How a nanobody meets an invasion protein, one replacement at a time

Our target today is the invasion protein from Hyphomicrobiales, and the sequence we work with may be a single domain of it. The binder is a nanobody, a single antibody domain of 124 residues. Everything said here about structure or binding comes from computed predictions; nothing has been measured.

The target sequence: MKHLTSPTVLLALICAGSAFAQAQRSPAAAQGQQRPAAAAPAPGGVSQPDNTTATYGDWTHRCQQGVGTRICEVVQTLQVQGQQGPVALVAVGRPVKTEPYKLVVQVAPNVTLGPNAGVRVALGEKDEGTLAAFSRCIPGGCFAEVSMSEDLLKRWRGYSDGGQLRFQDAANRPVTLPFSFRGFQAAAEALAREP

The starting nanobody: QVQLVESGGSLVQPGGSLRLSCAASGRISDNLVMGWFRQAPGKEREFVAAIFWSSGSTNYADSAKGRFTLSRDNTKNTVYLQMNSLKPDDTAVYYCAAGDYLSGFNTSKNNIYWGQGTQVTVSS

This is the structural model for those sequences.
Amino acid sequence: MKHLTSPTVLLALICAGSAFAQAQRSPAAAQGQQRPAAAAPAPGGVSQPDNTTATYGDWTHRCQQGVGTRICEVVQTLQVQGQQGPVALVAVGRPVKTEPYKLVVQVAPNVTLGPNAGVRVALGEKDEGTLAAFSRCIPGGCFAEVSMSEDLLKRWRGYSDGGQLRFQDAANRPVTLPFSFRGFQAAAEALAREP
Amino acid sequence: QVQLVESGGSLVQPGGSLRLSCAASGRISDNLVMGWFRQAPGKEREFVAAIFWSSGSTNYADSAKGRFTLSRDNTKNTVYLQMNSLKPDDTAVYYCAAGDYLSGFNTSKNNIYWGQGTQVTVSS
Repeated sequence: MKHLTSPTVLLALICAGSAFAQAQRSPAAAQGQQRPAAAAPAPGGVSQPDNTTATYGDWTHRCQQGVGTRICEVVQTLQVQGQQGPVALVAVGRPVKTEPYKLVVQVAPNVTLGPNAGVRVALGEKDEGTLAAFSRCIPGGCFAEVSMSEDLLKRWRGYSDGGQLRFQDAANRPVTLPFSFRGFQAAAEALAREP
Repeated sequence: QVQLVESGGSLVQPGGSLRLSCAASGRISDNLVMGWFRQAPGKEREFVAAIFWSSGSTNYADSAKGRFTLSRDNTKNTVYLQMNSLKPDDTAVYYCAAGDYLSGFNTSKNNIYWGQGTQVTVSS
């Protein structure tokens, strides 16, 4: 007579508490210091710091680790005399080489919202500009976005004068903020070489 | 701000299949990238797969290619990781992650948002 009682397998609940306080371990070593310009070999197969920046005239090419890929953009931050902190930002980027470019403009939150509200991004005073529509607002500002066609990018890369951001403030008053194309061609070339 | 909730982690036998889900809440940007990472005990967190929200294009780690498929449902703001032919080496906590690829002048666009994790155990 065999009395076999199967022992109940106690499934130990293994709560390996993953501390999210360190879920993203970004090294502090990539602080945008201008140290490695002379020592590093060409891109492609060369290890790069997690965070990098390079300045081209009035534009910054900067990269950081994103979700599964290194993400890069070219960006310009605008200041107005007499105001604390930036009043606008213009960014162009794509998540990887095989994805299309996007143009984003961030402005202060005191803007007119509604259908078709946004920022017109113009190449000079006589250009009607490309409408970047407001997509969201946060306490730090409102974001206007538009896909950047290859034709538009080519126009930007060939342009050498000042640009304009045009929008309406919360009182429906027209606002024009100048921005610069100085260095955009070089910054965009650096961006285009990113994988 | 984006909040992420994973589900679907379970115990499965080798060779089995499992589907993980990650639901995103908050405002979803067209510039969003969503994906999955995993962390086995004693190992560093590693990339598994990502999907570019606007295009639907996907990118897979070598360990996932051919066995795992990432997809999305735009109406539910949800990504799915279908895992087939599971091996004991696939045992890990799986984390959903999301981030934008363009900056703002605060640091919120440069942040990666993480879910709480869901346990996957492949064992006989």

Residue numbers simply count along each chain as shown, so they will not match standard antibody numbering.

The site on the target is mixed. It has a nonpolar side, with V67, I71, V87, A88, L89, G93, P95 and V104. Charged and polar residues are threaded through it: R62, Q64, E73, E99, K102 and R136. In the starting model, the binder's CDR3 covers most of this surface. Y101, L102 and F105 lie on the nonpolar parts, while S103 and N110 hydrogen-bond to the polar strand residues. CDR2 sits over P95, V96 and E99, and CDR1 offers R27, D30 and V33. Each variant below is built on the current lead, which at first is the starting design.

We begin in CDR2 with S55M. The effect of S55M on predicted binding is strongly detrimental. In the lead, the binder's S55 hydrogen-bonds to the target's E99. With methionine there, the model no longer settles on a trustworthy placement, so there are no new contacts to read. A likely reason is that methionine's nonpolar side chain cannot replace serine's hydrogen bond to a charged residue. The lead stays as it was.

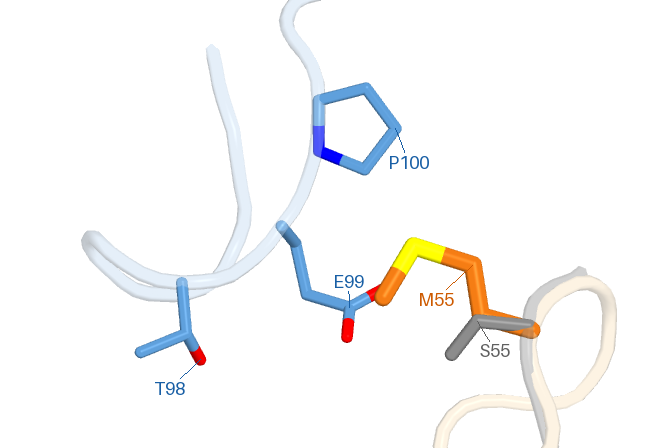
S55M, with the old side chain in gray, the new one in orange and target residues T98, E99 and P100 in blue; the variant is laid onto the earlier design's pose. These views use one predicted model apiece and draw its polar contacts as dashes; the text goes by what most predictions agree on, which may be fewer bonds.

Next, in CDR3, comes Y101L. The Y101L variant shows much reduced predicted binding to the target. Y101 lies against I71, G93, R94 and P95 of the target. With leucine, the model again gives no dependable pose. Leucine is nonpolar too, so the loss may reflect the smaller size and the missing aromatic ring. Y101 stays in the lead.

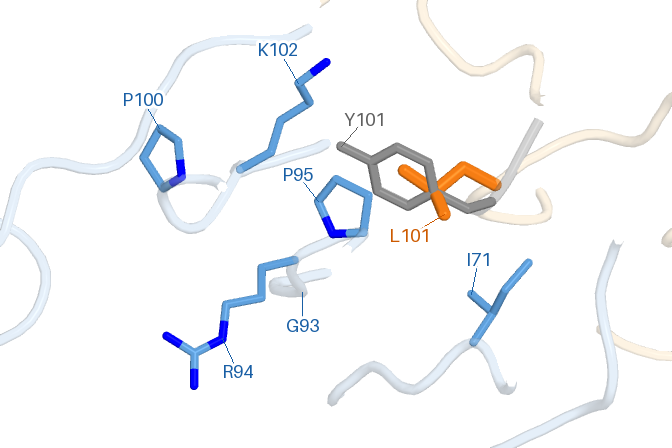
Y101L, drawn with target residues I71, G93, R94, P95, P100 and K102.

Now F105A, further along the same loop. For binding to the target, F105A is predicted to be about neutral. That may surprise you, because F105 touches P86, V87, A88, L89 and Q106, and its backbone hydrogen-bonds to Q106. Alanine keeps only faint contact with R62, L89 and Q106. The pose shifts, the binder's L102 picks up E73, and F37 lets go of V67. Perhaps the new pose compensates for the lost ring, but the contacts do not settle it. The replacement is not carried forward.

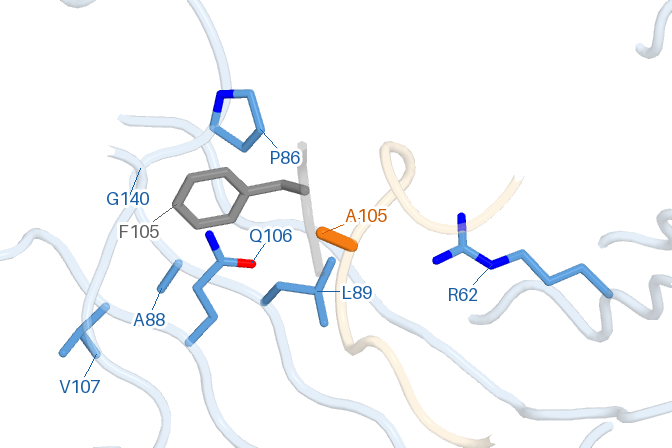
F105A, drawn with target residues R62, P86, A88, L89, Q106, V107 and G140.

Near the end of CDR3 we try N110Y. With N110Y in place, the binder is predicted to bind the target less readily. The backbone of N110 hydrogen-bonds to the target's Q64. Y110 gives that up and lies against Q64 and I71 instead, in a shifted pose. Tyrosine is much bulkier than asparagine, and accommodating it may cost more than the new contacts return. The lead keeps N110.

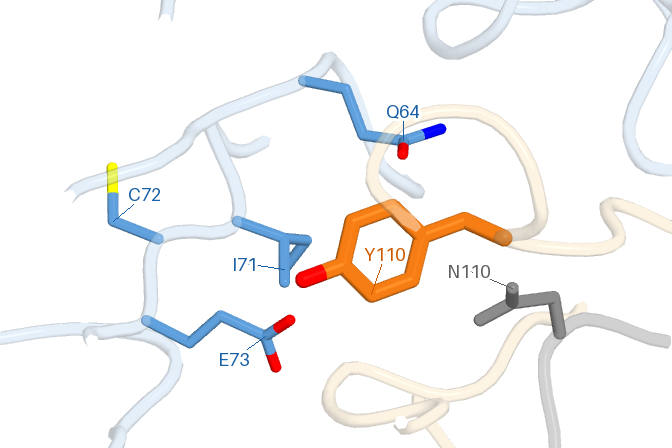
N110Y, drawn with target residues Q64, I71, C72 and E73.

At the start of CDR3 sits A98, and the replacement is A98F. The effect of A98F on predicted binding, judged against the current lead, is a reduction. Alanine makes only slight contact with the target's V67, and so does phenylalanine. Elsewhere the model even gains contacts: L102 reaches E73, and the backbone of G104 hydrogen-bonds to R62. The contacts therefore do not explain the loss. A98 remains.

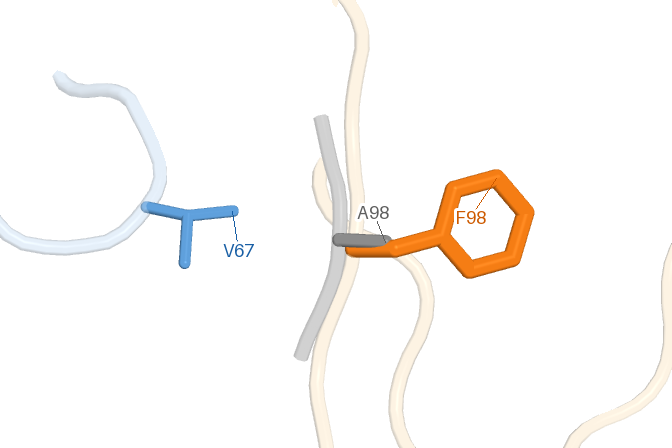
A98F, drawn with target residue V67.

The next variant is K109L. The effect of K109L on binding is predicted to be detrimental. K109 has no steady partner on the target in this model. L109 lies against R62, C63, Q64 and E73, and its backbone hydrogen-bonds to Q64, all in a shifted pose. That is more contact with a worse result. One possible reason is that a nonpolar side chain gains little among such polar and charged neighbors. The lead keeps K109.

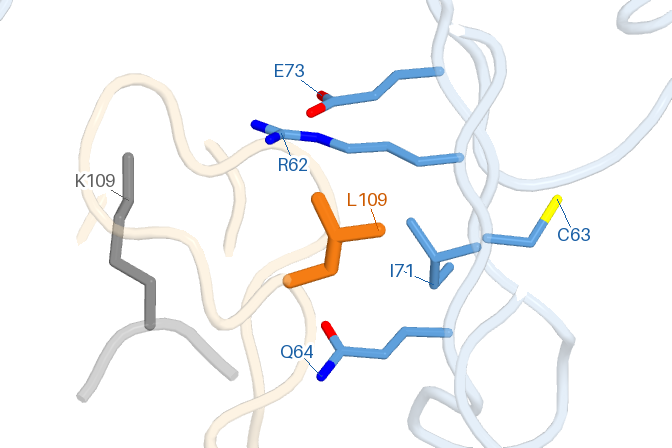
K109L, drawn with target residues R62, C63, Q64, I71 and E73; the old binder is laid onto the new pose.

We move to the middle of the loop for S103K. The S103K variant shows essentially unchanged predicted binding to the target. S103 hydrogen-bonds to R62 and E73, and its backbone also bonds to E73. K103 instead lies along R62 and Q64 and hydrogen-bonds to Q64. L102 gains E73 and the G104 backbone gains R62, while R27 loses R136. Lysine's positive charge sits close to that of R62, and this repulsion may offset the gains. The lead keeps S103.

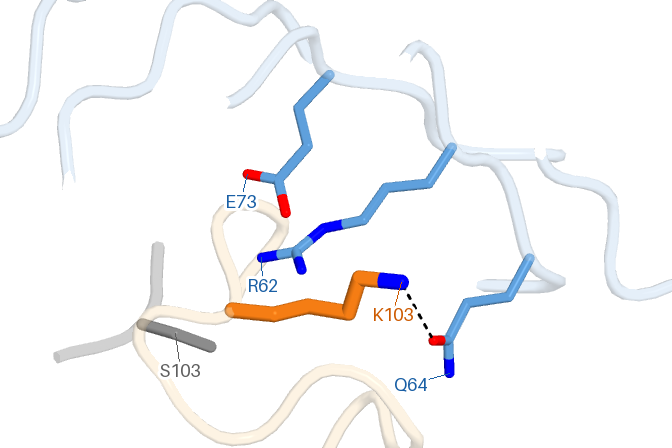
S103K, drawn with target residues R62, Q64 and E73.

One position earlier is L102F. For binding to the target, L102F is predicted to be roughly neutral. L102 touches G93, K102 and V104 of the target. F102 keeps all three and adds E73 and A91, the pose shifts, and the G104 backbone bonds to R62. Both side chains are nonpolar, which may be why one substitutes for the other so evenly. The lead keeps leucine.

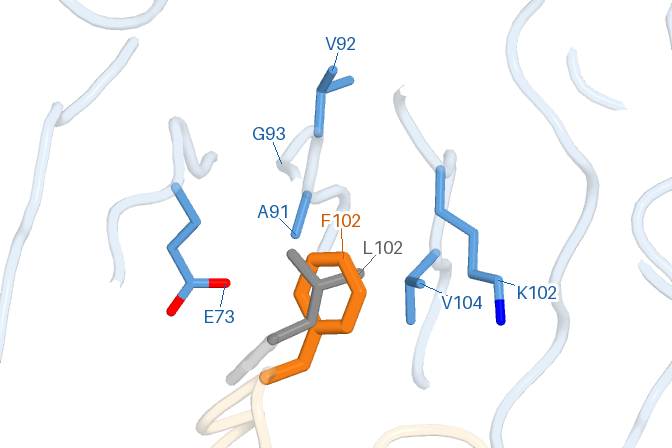
L102F, drawn with target residues E73, A91, V92, G93, K102 and V104.

Back at position 110, we try N110P. With N110P in place, the binder is predicted to bind the target about as before. The backbone hydrogen bond to Q64 goes, and proline lies against Q64 instead. The pose shifts, R27 trades its contact with R136 for a hydrogen bond to the backbone of C137, and L102 gains E73. So that backbone bond does not look indispensable, and proline, being smaller than tyrosine, may be easier to fit. N110 stays in the lead.

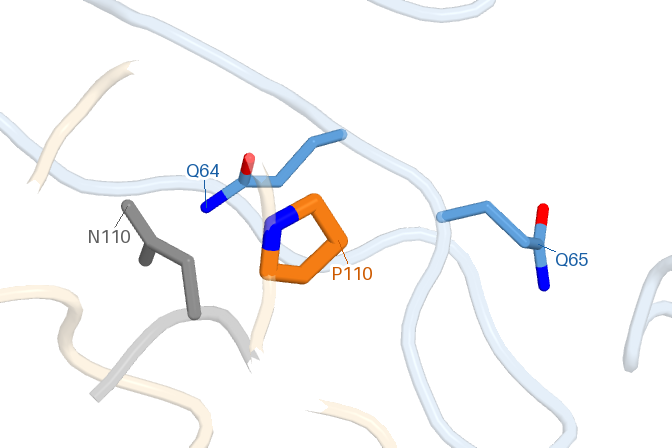
N110P, drawn with target residues Q64 and Q65.

At position 103 again, the variant is S103R. The effect of S103R on predicted binding, judged against the current lead, is an improvement. Serine's hydrogen bonds to R62 and E73 give way to a salt bridge with E73, a hydrogen bond to Q64, and contact with R62, Q64 and I71. L102 also touches E73, the G104 backbone bonds to R62, and N111 bonds to Q64. Arginine sits close to the like charge of R62, as lysine does, but only arginine forms the salt bridge with E73, a plausible source of the gain. S103R is carried forward.

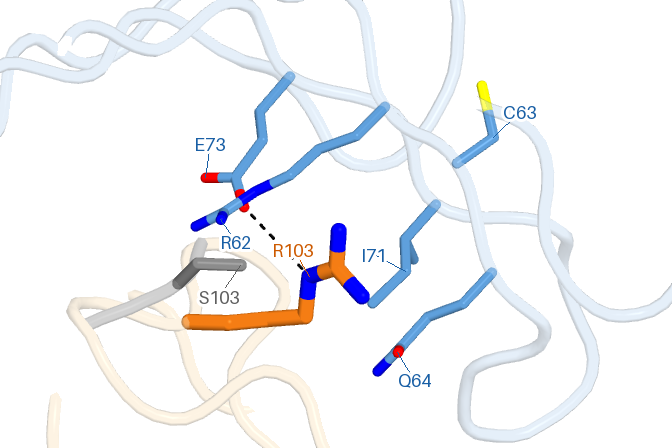
S103R, drawn with target residues R62, C63, Q64, I71 and E73.

On this new lead we test L102Y. The effect of L102Y on predicted binding is detrimental. L102 now touches E73, G93, K102 and V104; Y102 keeps only V104. The pose shifts, and two neighbors lose their partners: R103 its salt bridge with E73, and N111 its bond to Q64. Tyrosine's polar hydroxyl, absent from both leucine and phenylalanine, may suit this spot poorly. Leucine stays.

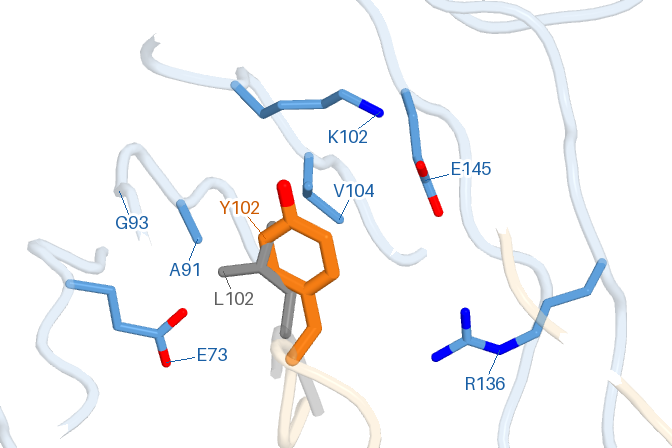
L102Y, drawn with target residues E73, A91, G93, K102, V104, R136 and E145.

In CDR2, the replacement is F52Y. The F52Y variant shows improved predicted binding to the target. Yet Y52 touches the same P95, V96 and E99 as F52 did, and N111 loses its bond to Q64. The contacts do not account for the gain. Tyrosine keeps the aromatic ring and adds a polar hydroxyl, which may suit this partly polar patch. F52Y joins S103R in the lead.

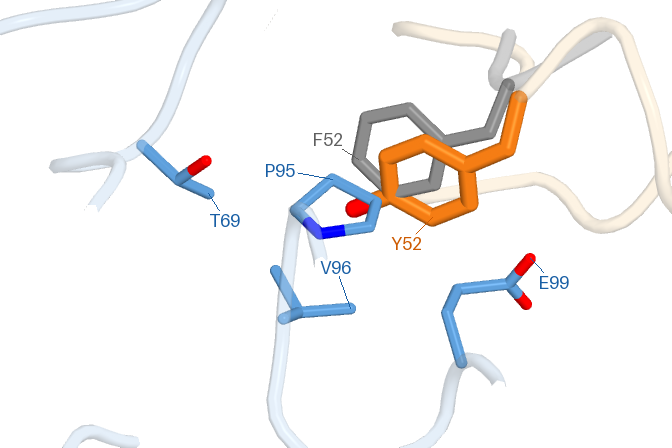
F52Y, drawn with target residues T69, P95, V96 and E99.

In CDR1 we have V33I. For binding to the target, V33I is predicted to be beneficial. V33 lies against V67; I33 keeps that contact and adds P95, and N111 regains Q64. The slightly larger nonpolar side chain probably covers more of this nonpolar patch. V33I is carried forward with the other two.

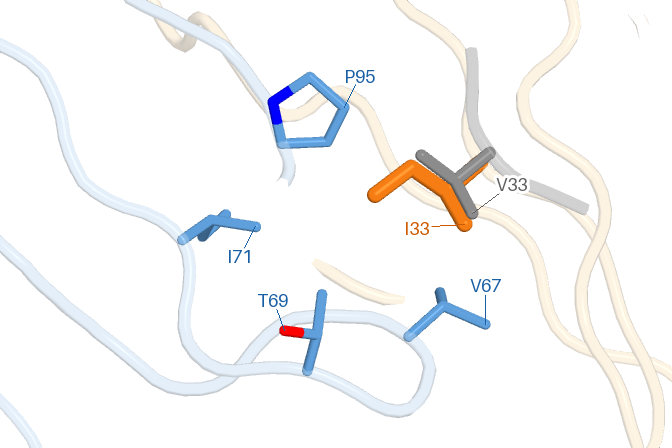
V33I, drawn with target residues V67, T69, I71 and P95.

Then T107P, in CDR3. With T107P in place, the binder is predicted to bind the target far less readily. T107 only grazes R62, whereas P107 lies against V67. But the pose shifts: D30 loses its salt bridge with K102, S29 loses R136, and I33 loses P95, while Y101 gains K102. Proline is rigid, and it may force the loop into a shape that disturbs the rest. T107 stays.

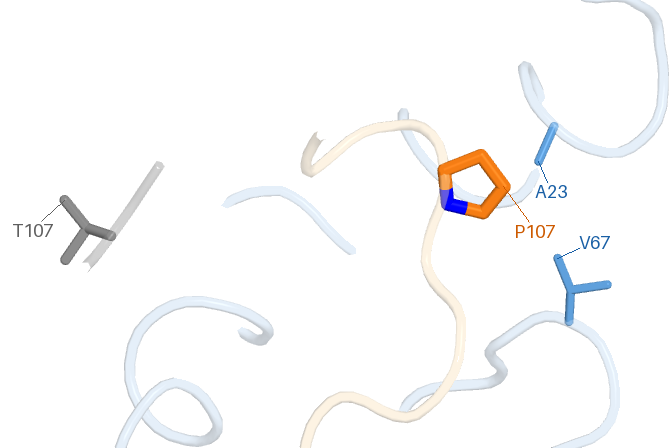
T107P, drawn with target residues A23 and V67; the old binder is laid onto the new pose.

Last, Y101Q. The effect of Y101Q on predicted binding, judged against the current lead, is a large reduction. Of Y101's contacts with I71, G93, R94 and P95, glutamine keeps only P95. D30 also loses K102, I33 loses P95, and N111 loses Q64. Like leucine, glutamine lacks the aromatic ring, and it is polar as well. The lead keeps tyrosine.

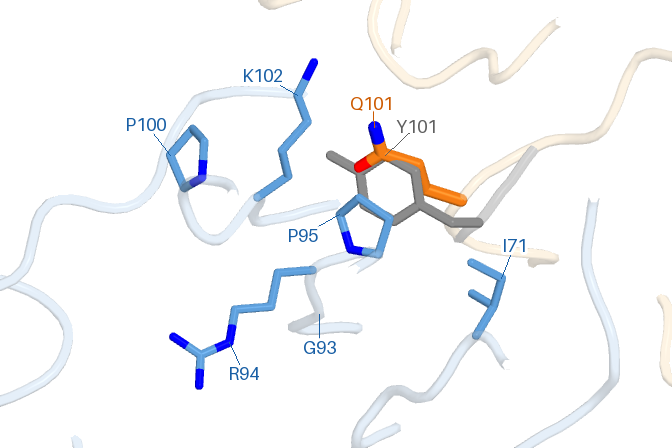
Y101Q, drawn with target residues I71, G93, R94, P95, P100 and K102.

The overall best is therefore the lead carrying V33I/F52Y/S103R, predicted to bind far better than the starting design.

The final nanobody: QVQLVESGGSLVQPGGSLRLSCAASGRISDNLIMGWFRQAPGKEREFVAAIYWSSGSTNYADSAKGRFTLSRDNTKNTVYLQMNSLKPDDTAVYYCAAGDYLRGFNTSKNNIYWGQGTQVTVSS

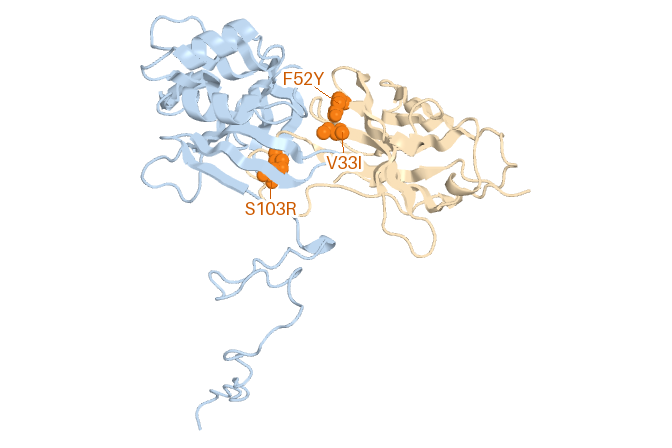
The whole final complex, with the target in pale blue, the binder in pale orange and the side chains that differ from the start as orange spheres.

So what does this target want from a binder? The predictions favor an aromatic tyrosine at 101, against I71, G93, R94 and P95; neither leucine nor glutamine replaces it. They favor a purely nonpolar side chain at 102, leucine or phenylalanine rather than tyrosine. At 103 they favor arginine, which can pair with E73; lysine, with the same charge, brings no gain. In CDR2, keep serine at 55 beside E99 and tyrosine at 52, though the reason for the latter is unclear. In CDR1, isoleucine at 33 suits V67 and P95.

Some things are best avoided: proline at 107, phenylalanine at 98, leucine at 109 and tyrosine at 110. Position 110 does tolerate proline, and 105 tolerates alanine, at least in the starting design. The salt bridges from D30 to K102 and from D100 to R136 are present in the final model, but neither residue was replaced, so their worth remains untested. And more contact is not always better: K109L gains plenty and still loses ground.